Side-chain replacements in a minibinder against a Nocardia oxidoreductase

The target was an LLM class flavin-dependent oxidoreductase from Nocardia.

Target sequence: MRDARPIALGWVHPESSCPDWDVARVRRLAERLGYRLVWAPEVGLIPLADQVRAAGADTVIAPTTEHFDFLTLNSVMSVADVEIVNPRVSFSRWATGSQPERDR

Starting minibinder: SPRQRFEIRLRSGDTVTITVDPLYEGADLPYLAMVAMDNPDLVAEIRFDLDGDRTRIIIEFYDEDGNLIATVYIDIDENGNVTVEVEEAN

Here is the predicted structure of the unmutated complex.
Amino acid sequence: MRDARPIALGWVHPESSCPDWDVARVRRLAERLGYRLVWAPEVGLIPLADQVRAAGADTVIAPTTEHFDFLTLNSVMSVADVEIVNPRVSFSRWATGSQPERDR
Amino acid sequence: SPRQRFEIRLRSGDTVTITVDPLYEGADLPYLAMVAMDNPDLVAEIRFDLDGDRTRIIIEFYDEDGNLIATVYIDIDENGNVTVEVEEAN
């Protein structure tokens, strides 16, 4: 048993103009937040939300929100939290229904 | 539905800007909020609470030490009417 930390899926858009920097800042945030980081494949036909499920990830970490289109961000938030490096914003997984407002 | 923007000056002197955009009709999350902060040391946490056709967006702002300094509640009713409440710590 190597690592009991919760899993985060790192996501950097394939068209990033500065991929090494983006990878580094995602890794740094994952470390600061206490996640074991695994990476989404650069070339994949699988929707990001499905990759989150397959990895067993609780969270997606990305450099900016510009790495998502809004539909992708929406779908990921249905299954995981999203942590953004810059600006430093945390999107909580959204909830529906009649549950107490403090719970998801 | 147009984008709505709220600029809020906190008692700390920090300014935060919240933009609420409607997504397409039938989206699971009908609105998306984005945050800009003039102080780069602030951290924002955004939650969405959906209740039928109503949406509540809850944005908590923390300082660099992790202290909650403000919470913004944005309530959007089934007709798209928006109400904003700001609750500042201390």

All structures and binding outcomes here were predicted from computer models, and none was measured.

1. What A44->Y did, basically, was cut predicted binding sharply relative to the parent, meaning the best design so far, here the starting sequence. A44, on the binder's fourth strand, made backbone hydrogen bonds with target R88 and S90. With tyrosine there, the binder could not be placed reliably. Backbone pairing needs a close approach, which the large ring probably obstructed.

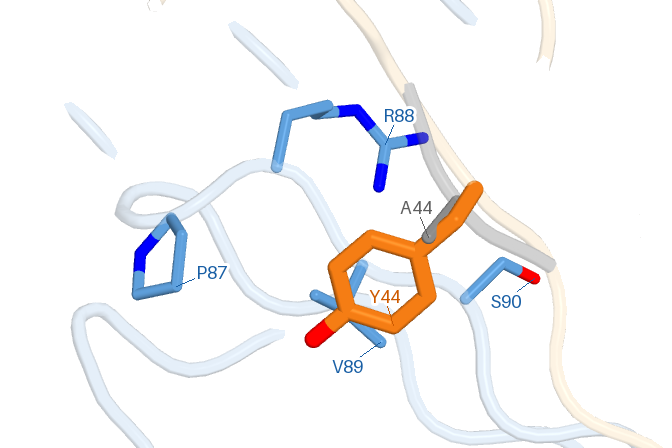
A44->Y laid onto the parent's pose, with the old side chain in gray, the new one in orange, and target P87, R88, V89 and S90 in blue. Only one of the repeated predictions is pictured each time, with dashes for its possible hydrogen bonds; only those that persist from model to model count as bonds in the text.

2. Next came A33->Y, and the result was a much looser predicted binder than the parent. A33, on the binder's third strand, only grazed target F91, yet the tyrosine version had no trustworthy bound arrangement. A residue with little target contact may still have little room to grow.

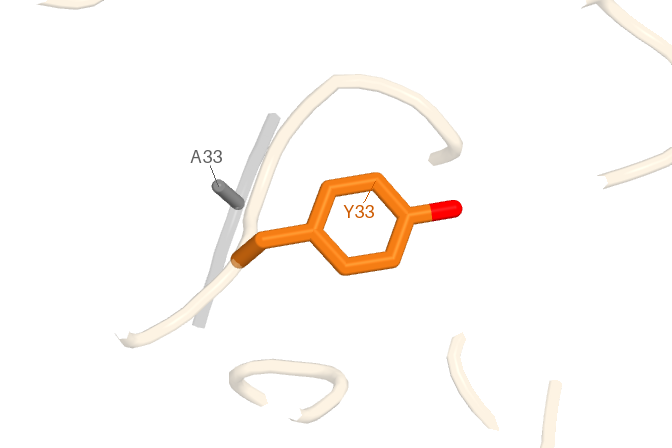
A33->Y, with no target residue near enough to draw.

3. Under E45->I, the modelled interaction was essentially unaffected, and the parent stayed. Both glutamate and isoleucine at this fourth-strand position rested against target S90, suggesting that the contact did not need a negative charge.

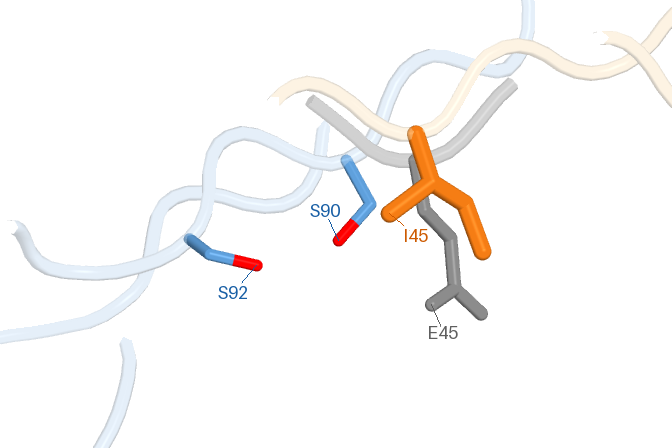
E45->I beside target S90 and S92.

4. Consider A33->V, which worsened predicted binding. Valine brushed target F91 as lightly as alanine had, while the neighbouring binder residue L32 lost its contact with target L73. Valine normally suits a strand, so bulk was the likelier problem. That would fit the larger penalty for tyrosine at the same position.

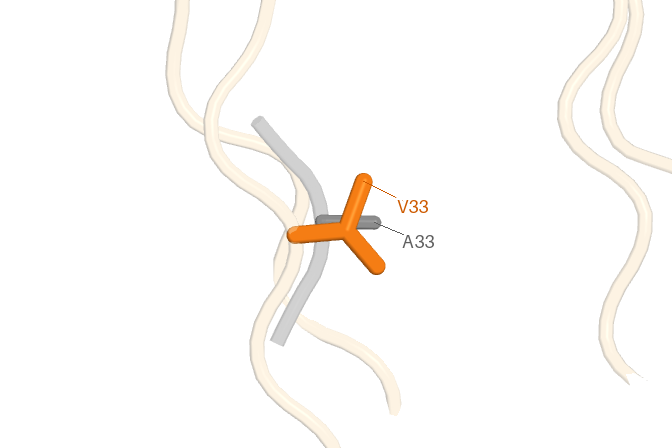
A33->V, with no target residue within drawing range.

5. What R47->T did was leave computed binding about where it was. Arginine, on the binder's fourth strand, had only skimmed target S92, whereas threonine settled against it. The fuller contact brought no clear benefit, and the replacement was not kept.

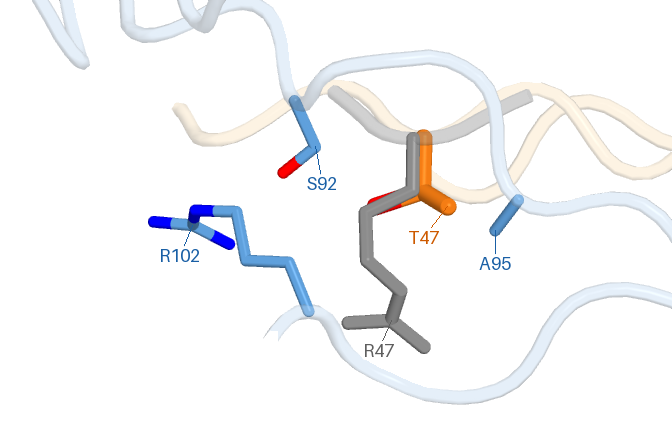
R47->T with target S92, A95 and R102.

6. With R47->L, the resulting binder was predicted to be about as tight as the parent. Leucine also made fuller contact with target S92. Charged, small polar and hydrophobic side chains thus performed alike here, which suggested a tolerant position. Arginine stayed.

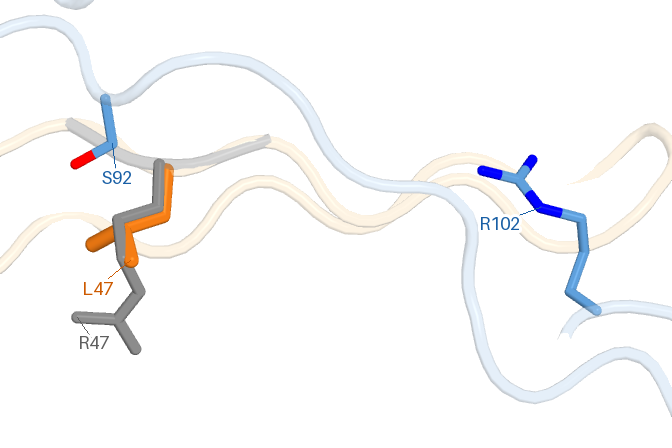
R47->L with target S92 and R102.

7. Under D49->I, the predicted interaction was favoured, and this variant became the parent. Neither side chain at this fourth-strand position touched the target consistently, so direct contacts did not explain the gain. Isoleucine suits a beta strand much better than aspartate does, and it may have steadied the segment carrying the binder's interface residues F48 and L50.

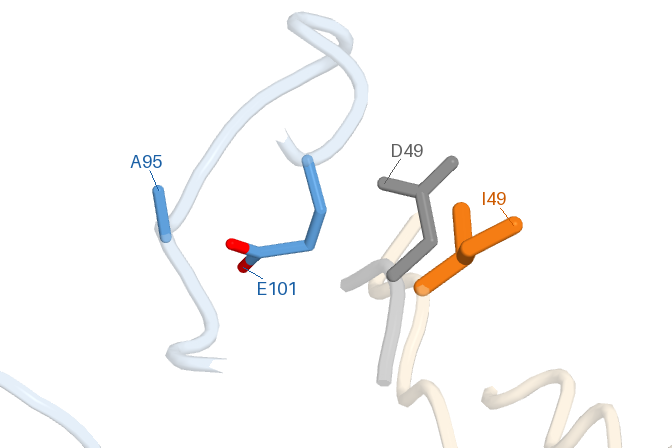
D49->I with target A95 and E101.

8. Take L32->V, which weakened modelled binding relative to the new parent. From the binder's third strand, leucine reached both F70 and L73 on a target helix, while valine reached only F70. Binder A44 and E45 gained contacts with target V89 and S90, respectively, without making up the difference. Valine, one carbon shorter, was probably too small to cover this hydrophobic patch.

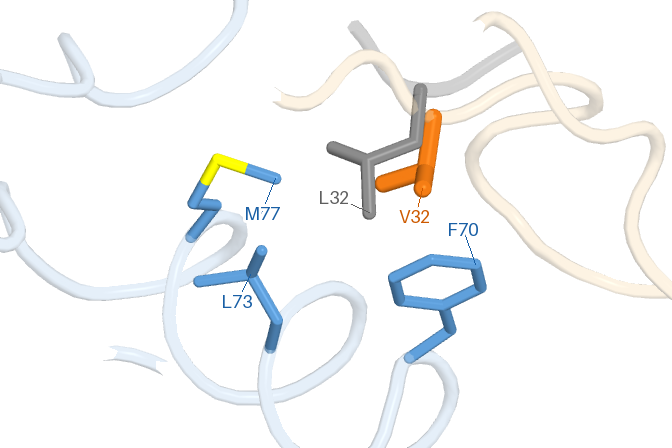
L32->V with target F70, L73 and M77.

9. The effect of F48->A was to reduce predicted binding. The phenylalanine, on the binder's fourth strand, had lain against target M77. Alanine touched target W94 instead, and both it and binder L50 formed backbone hydrogen bonds with target A95. Binder E45 also gained contact with target S90, while binder L23 lost target F70. The added contacts apparently could not repay the lost hydrophobic packing.

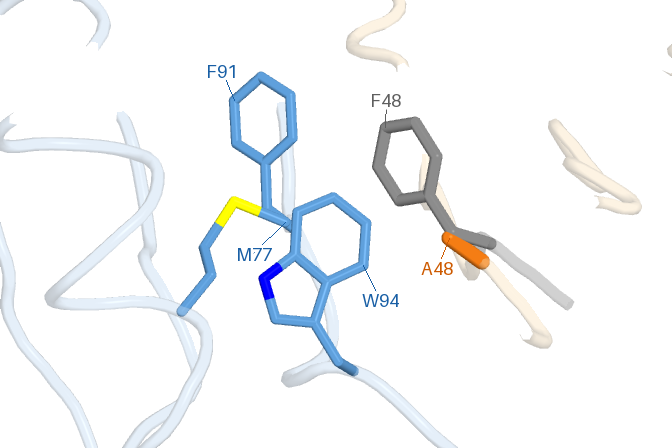
F48->A with target M77, F91 and W94.

10. The next replacement was V43->S, and it gave a tighter predicted binder, which became the parent with I49 retained. Serine, on the fourth strand, met target R88 just as valine had, and binder E45 gained contact with target S90. A small polar side chain may have suited the neighbourhood of a charged arginine better, or let the adjoining strand sit more comfortably.

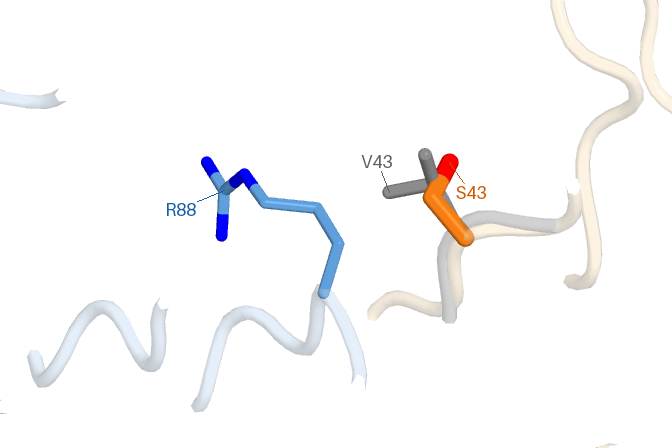
V43->S beside target R88.

11. Under D21->E, the modelled interaction was strongly disfavoured. Aspartate, on the binder's second strand, had leaned against target F70, but glutamate held no lasting contact and the binder shifted on the target. Binder L23 and E45 lost target F70 and S90, respectively, and the backbone hydrogen bond from binder L29 to target N74 disappeared. Since the charge was unchanged, the extra methylene was the likely cause.

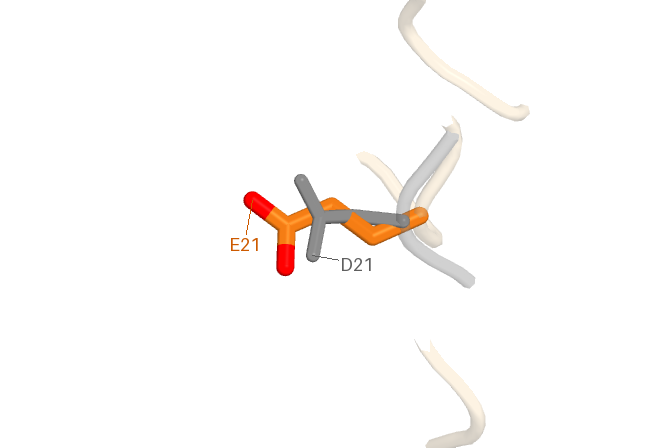
D21->E with the parent laid onto the new pose and no target residue close enough to show.

12. Consider E45->L, which left predicted binding roughly unchanged and was not carried forward. In this parent, glutamate touched target S90, hydrogen-bonded to S92 and formed a salt bridge with R104. Leucine kept only the S90 contact. As with isoleucine earlier, the charge seemed dispensable, perhaps because polar bonds near solvent often gain little over bonds to water.

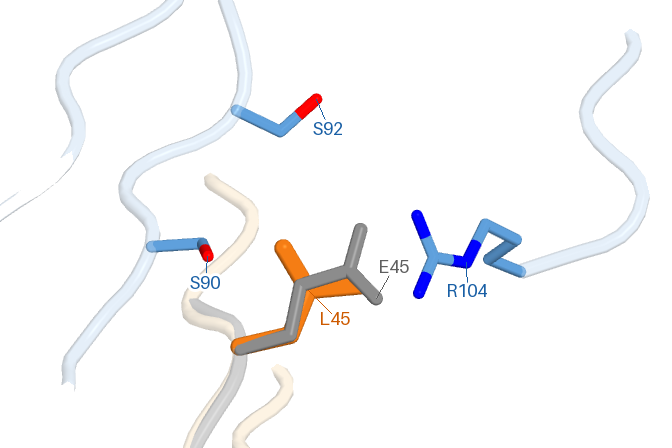
E45->L with target S90, S92 and R104.

13. What L29->E did was lower computed binding. This binder loop leucine had nestled against target W94 and made a backbone hydrogen bond to target N74, and glutamate kept neither. Binder D28 lost W94 too, although binder F48 picked it up and binder M37 reached target P87. A carboxylate is costly to strip of water, which probably made it a poor substitute for leucine against the indole ring.

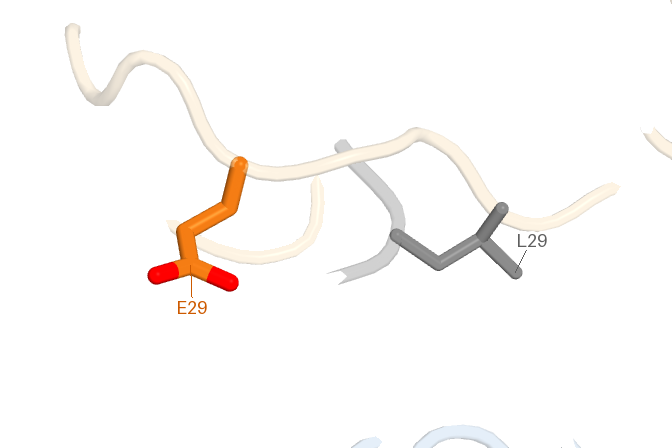
L29->E with the parent superimposed on the new pose and no target residue in drawing range.

14. When D28->A was evaluated, it gave a tighter predicted binder, and it joined S43 and I49 in the parent. This binder loop position contacted target W94 both before and after, so the gain involved no new partner. A methyl group was plausibly a better neighbour for the largely nonpolar tryptophan than a negative charge had been.

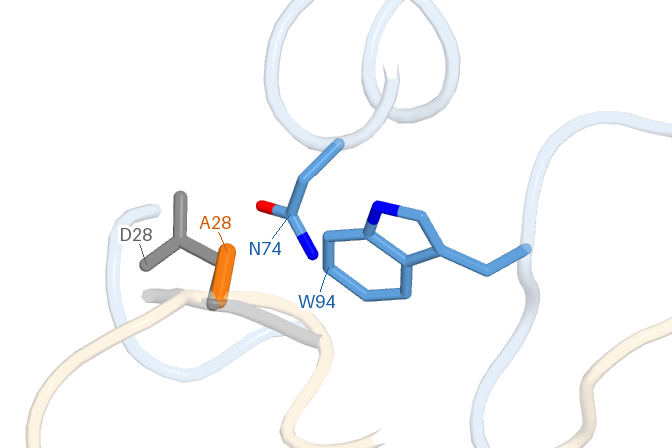
D28->A with target N74 and W94.

15. Under D21->E, now made in the parent carrying A28, the predicted interaction was disfavoured. This time glutamate kept the contact with target F70, and the penalty was less severe. Binder L23 nevertheless lost F70 in both backgrounds, suggesting that the longer side chain disturbed how the nearby loop met that ring.

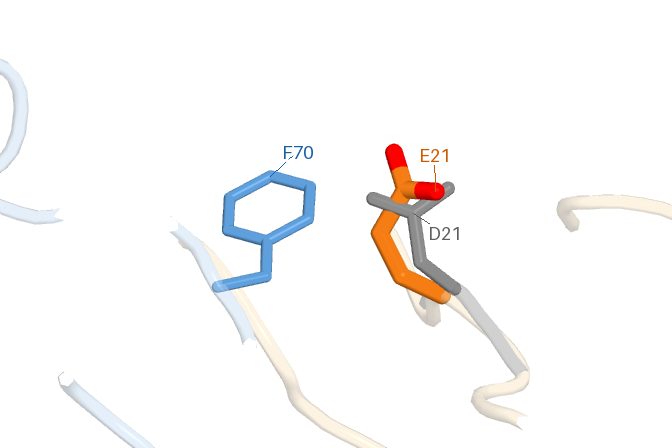
D21->E beside target F70.

16. Take T19->I, which greatly worsened modelled binding. Neither threonine nor isoleucine at this second-strand position had a persistent target contact, and the contacts offered no explanation. An effect on the binder's own fold was possible. Isoleucine had helped at binder position 49, so it was evidently no general remedy for strands.

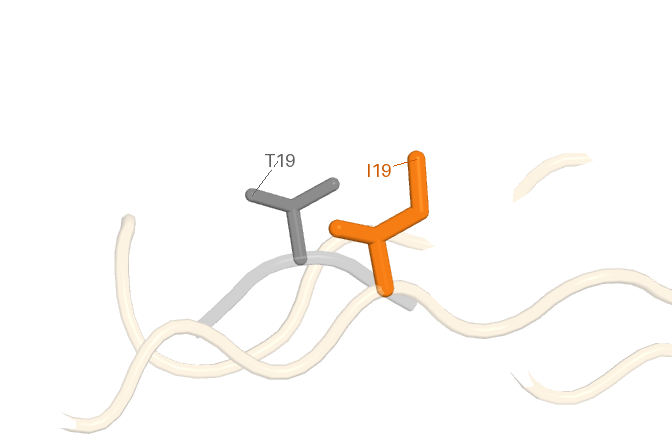
T19->I, with no target residue close enough to appear.

17. What L32->R did, basically, was reduce predicted binding severely. Arginine still touched target F70 but lost L73, while binder A28 and M34 lost target W94 and F70, respectively. Arginine had the length that valine lacked, but it brought a charge to a nonpolar patch. The two replacements together implied a need for both reach and hydrophobicity.

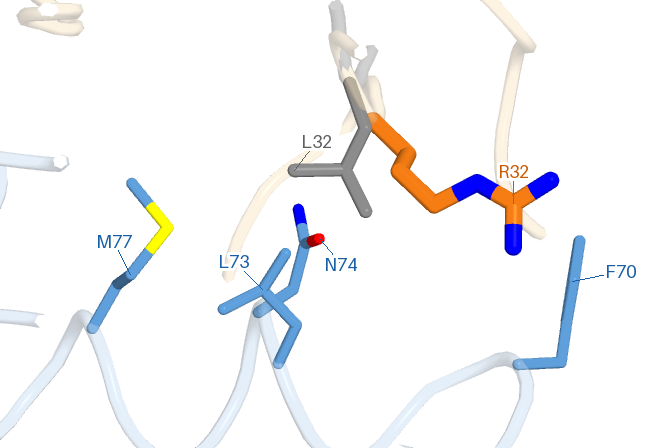
L32->R with target F70, L73, N74 and M77.

18. With V35->D, the resulting binder was predicted to be far looser than the parent. Valine, on the third strand, had made only glancing contact with target P87. Aspartate made no stable contact, and the binder moved: its L23, L32 and M34 lost target N74, F70 and T65, respectively, while its A27 met F70. Aspartate's charge and poor fit to strands may have unsettled the segment presenting L32 and M34.

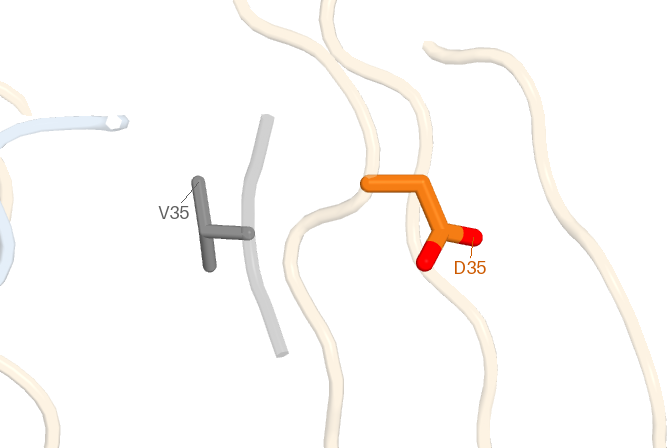
V35->D with the parent overlaid on the new pose and no target residue near enough to draw.

19. Under A44->W, the computed interaction was heavily disfavoured. Alanine's backbone had paired with target R88 and S90, whereas tryptophan left the binder without a dependable placement. Tyrosine had done the same, supporting the inference that a large aromatic side chain did not fit where the two backbones met.

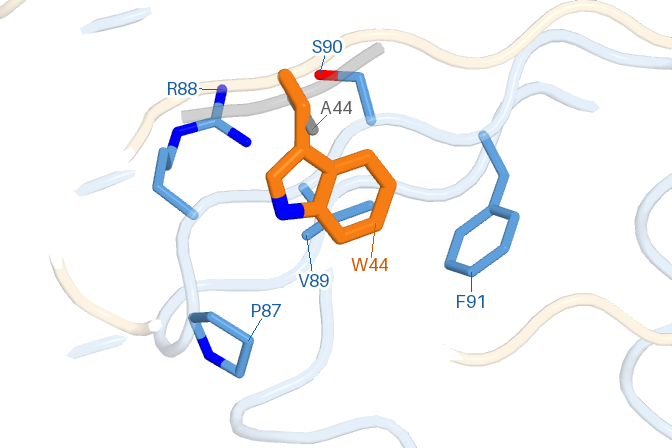
A44->W laid onto the parent's pose, with target P87, R88, V89, S90 and F91.

The best design overall carried D28->A/V43->S/D49->I. It ranked far above the starting sequence in predicted binding, and its interface was modelled with confidence.

Final sequence: SPRQRFEIRLRSGDTVTITVDPLYEGAALPYLAMVAMDNPDLSAEIRFILDGDRTRIIIEFYDEDGNLIATVYIDIDENGNVTVEVEEAN

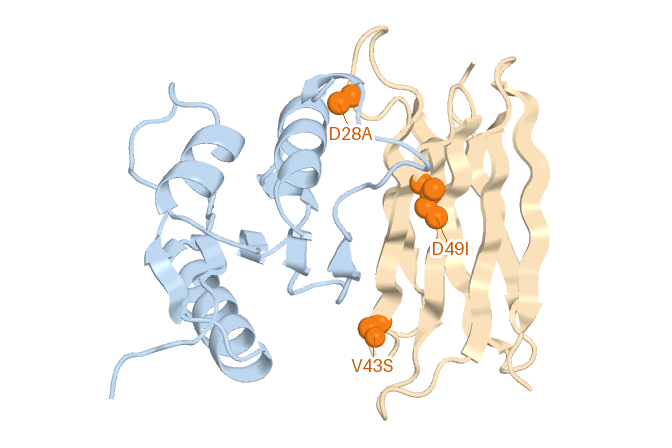
The whole final complex, with the target in pale blue, the binder in pale orange and the side chains that differ from the start as orange spheres.

The predictions favoured a binder whose fourth strand paired with the target's backbone. In the final model, binder A44 and I46 hydrogen-bonded along target R88, S90 and S92, and binder F48 and L50 extended the pairing to target A95 and G97. Hydrophobic side chains carried much of the remaining interface. Binder L23, L32 and M34 gathered around target F70, binder I46 covered target V89 and F91, and binder A28, L29, F48 and L50 met target W94, with L29 and F48 also reaching target M77.

Among the binder side chains compared, the models preferred leucine at 29 and 32, phenylalanine at 48, and alanine at 28, 33 and 44. They also preferred serine at 43 and the shorter aspartate at 21, while positions 45 and 47 tolerated quite different chemistry. Threonine at 19, valine at 35 and isoleucine at 49 were favoured despite little or no direct target contact. For predicted binding, the things to avoid were added bulk at 33 or 44, a longer acid at 21, isoleucine at 19, smaller side chains at 32 or 48, a negative charge at 28, 29 or 35, and a positive charge at 32.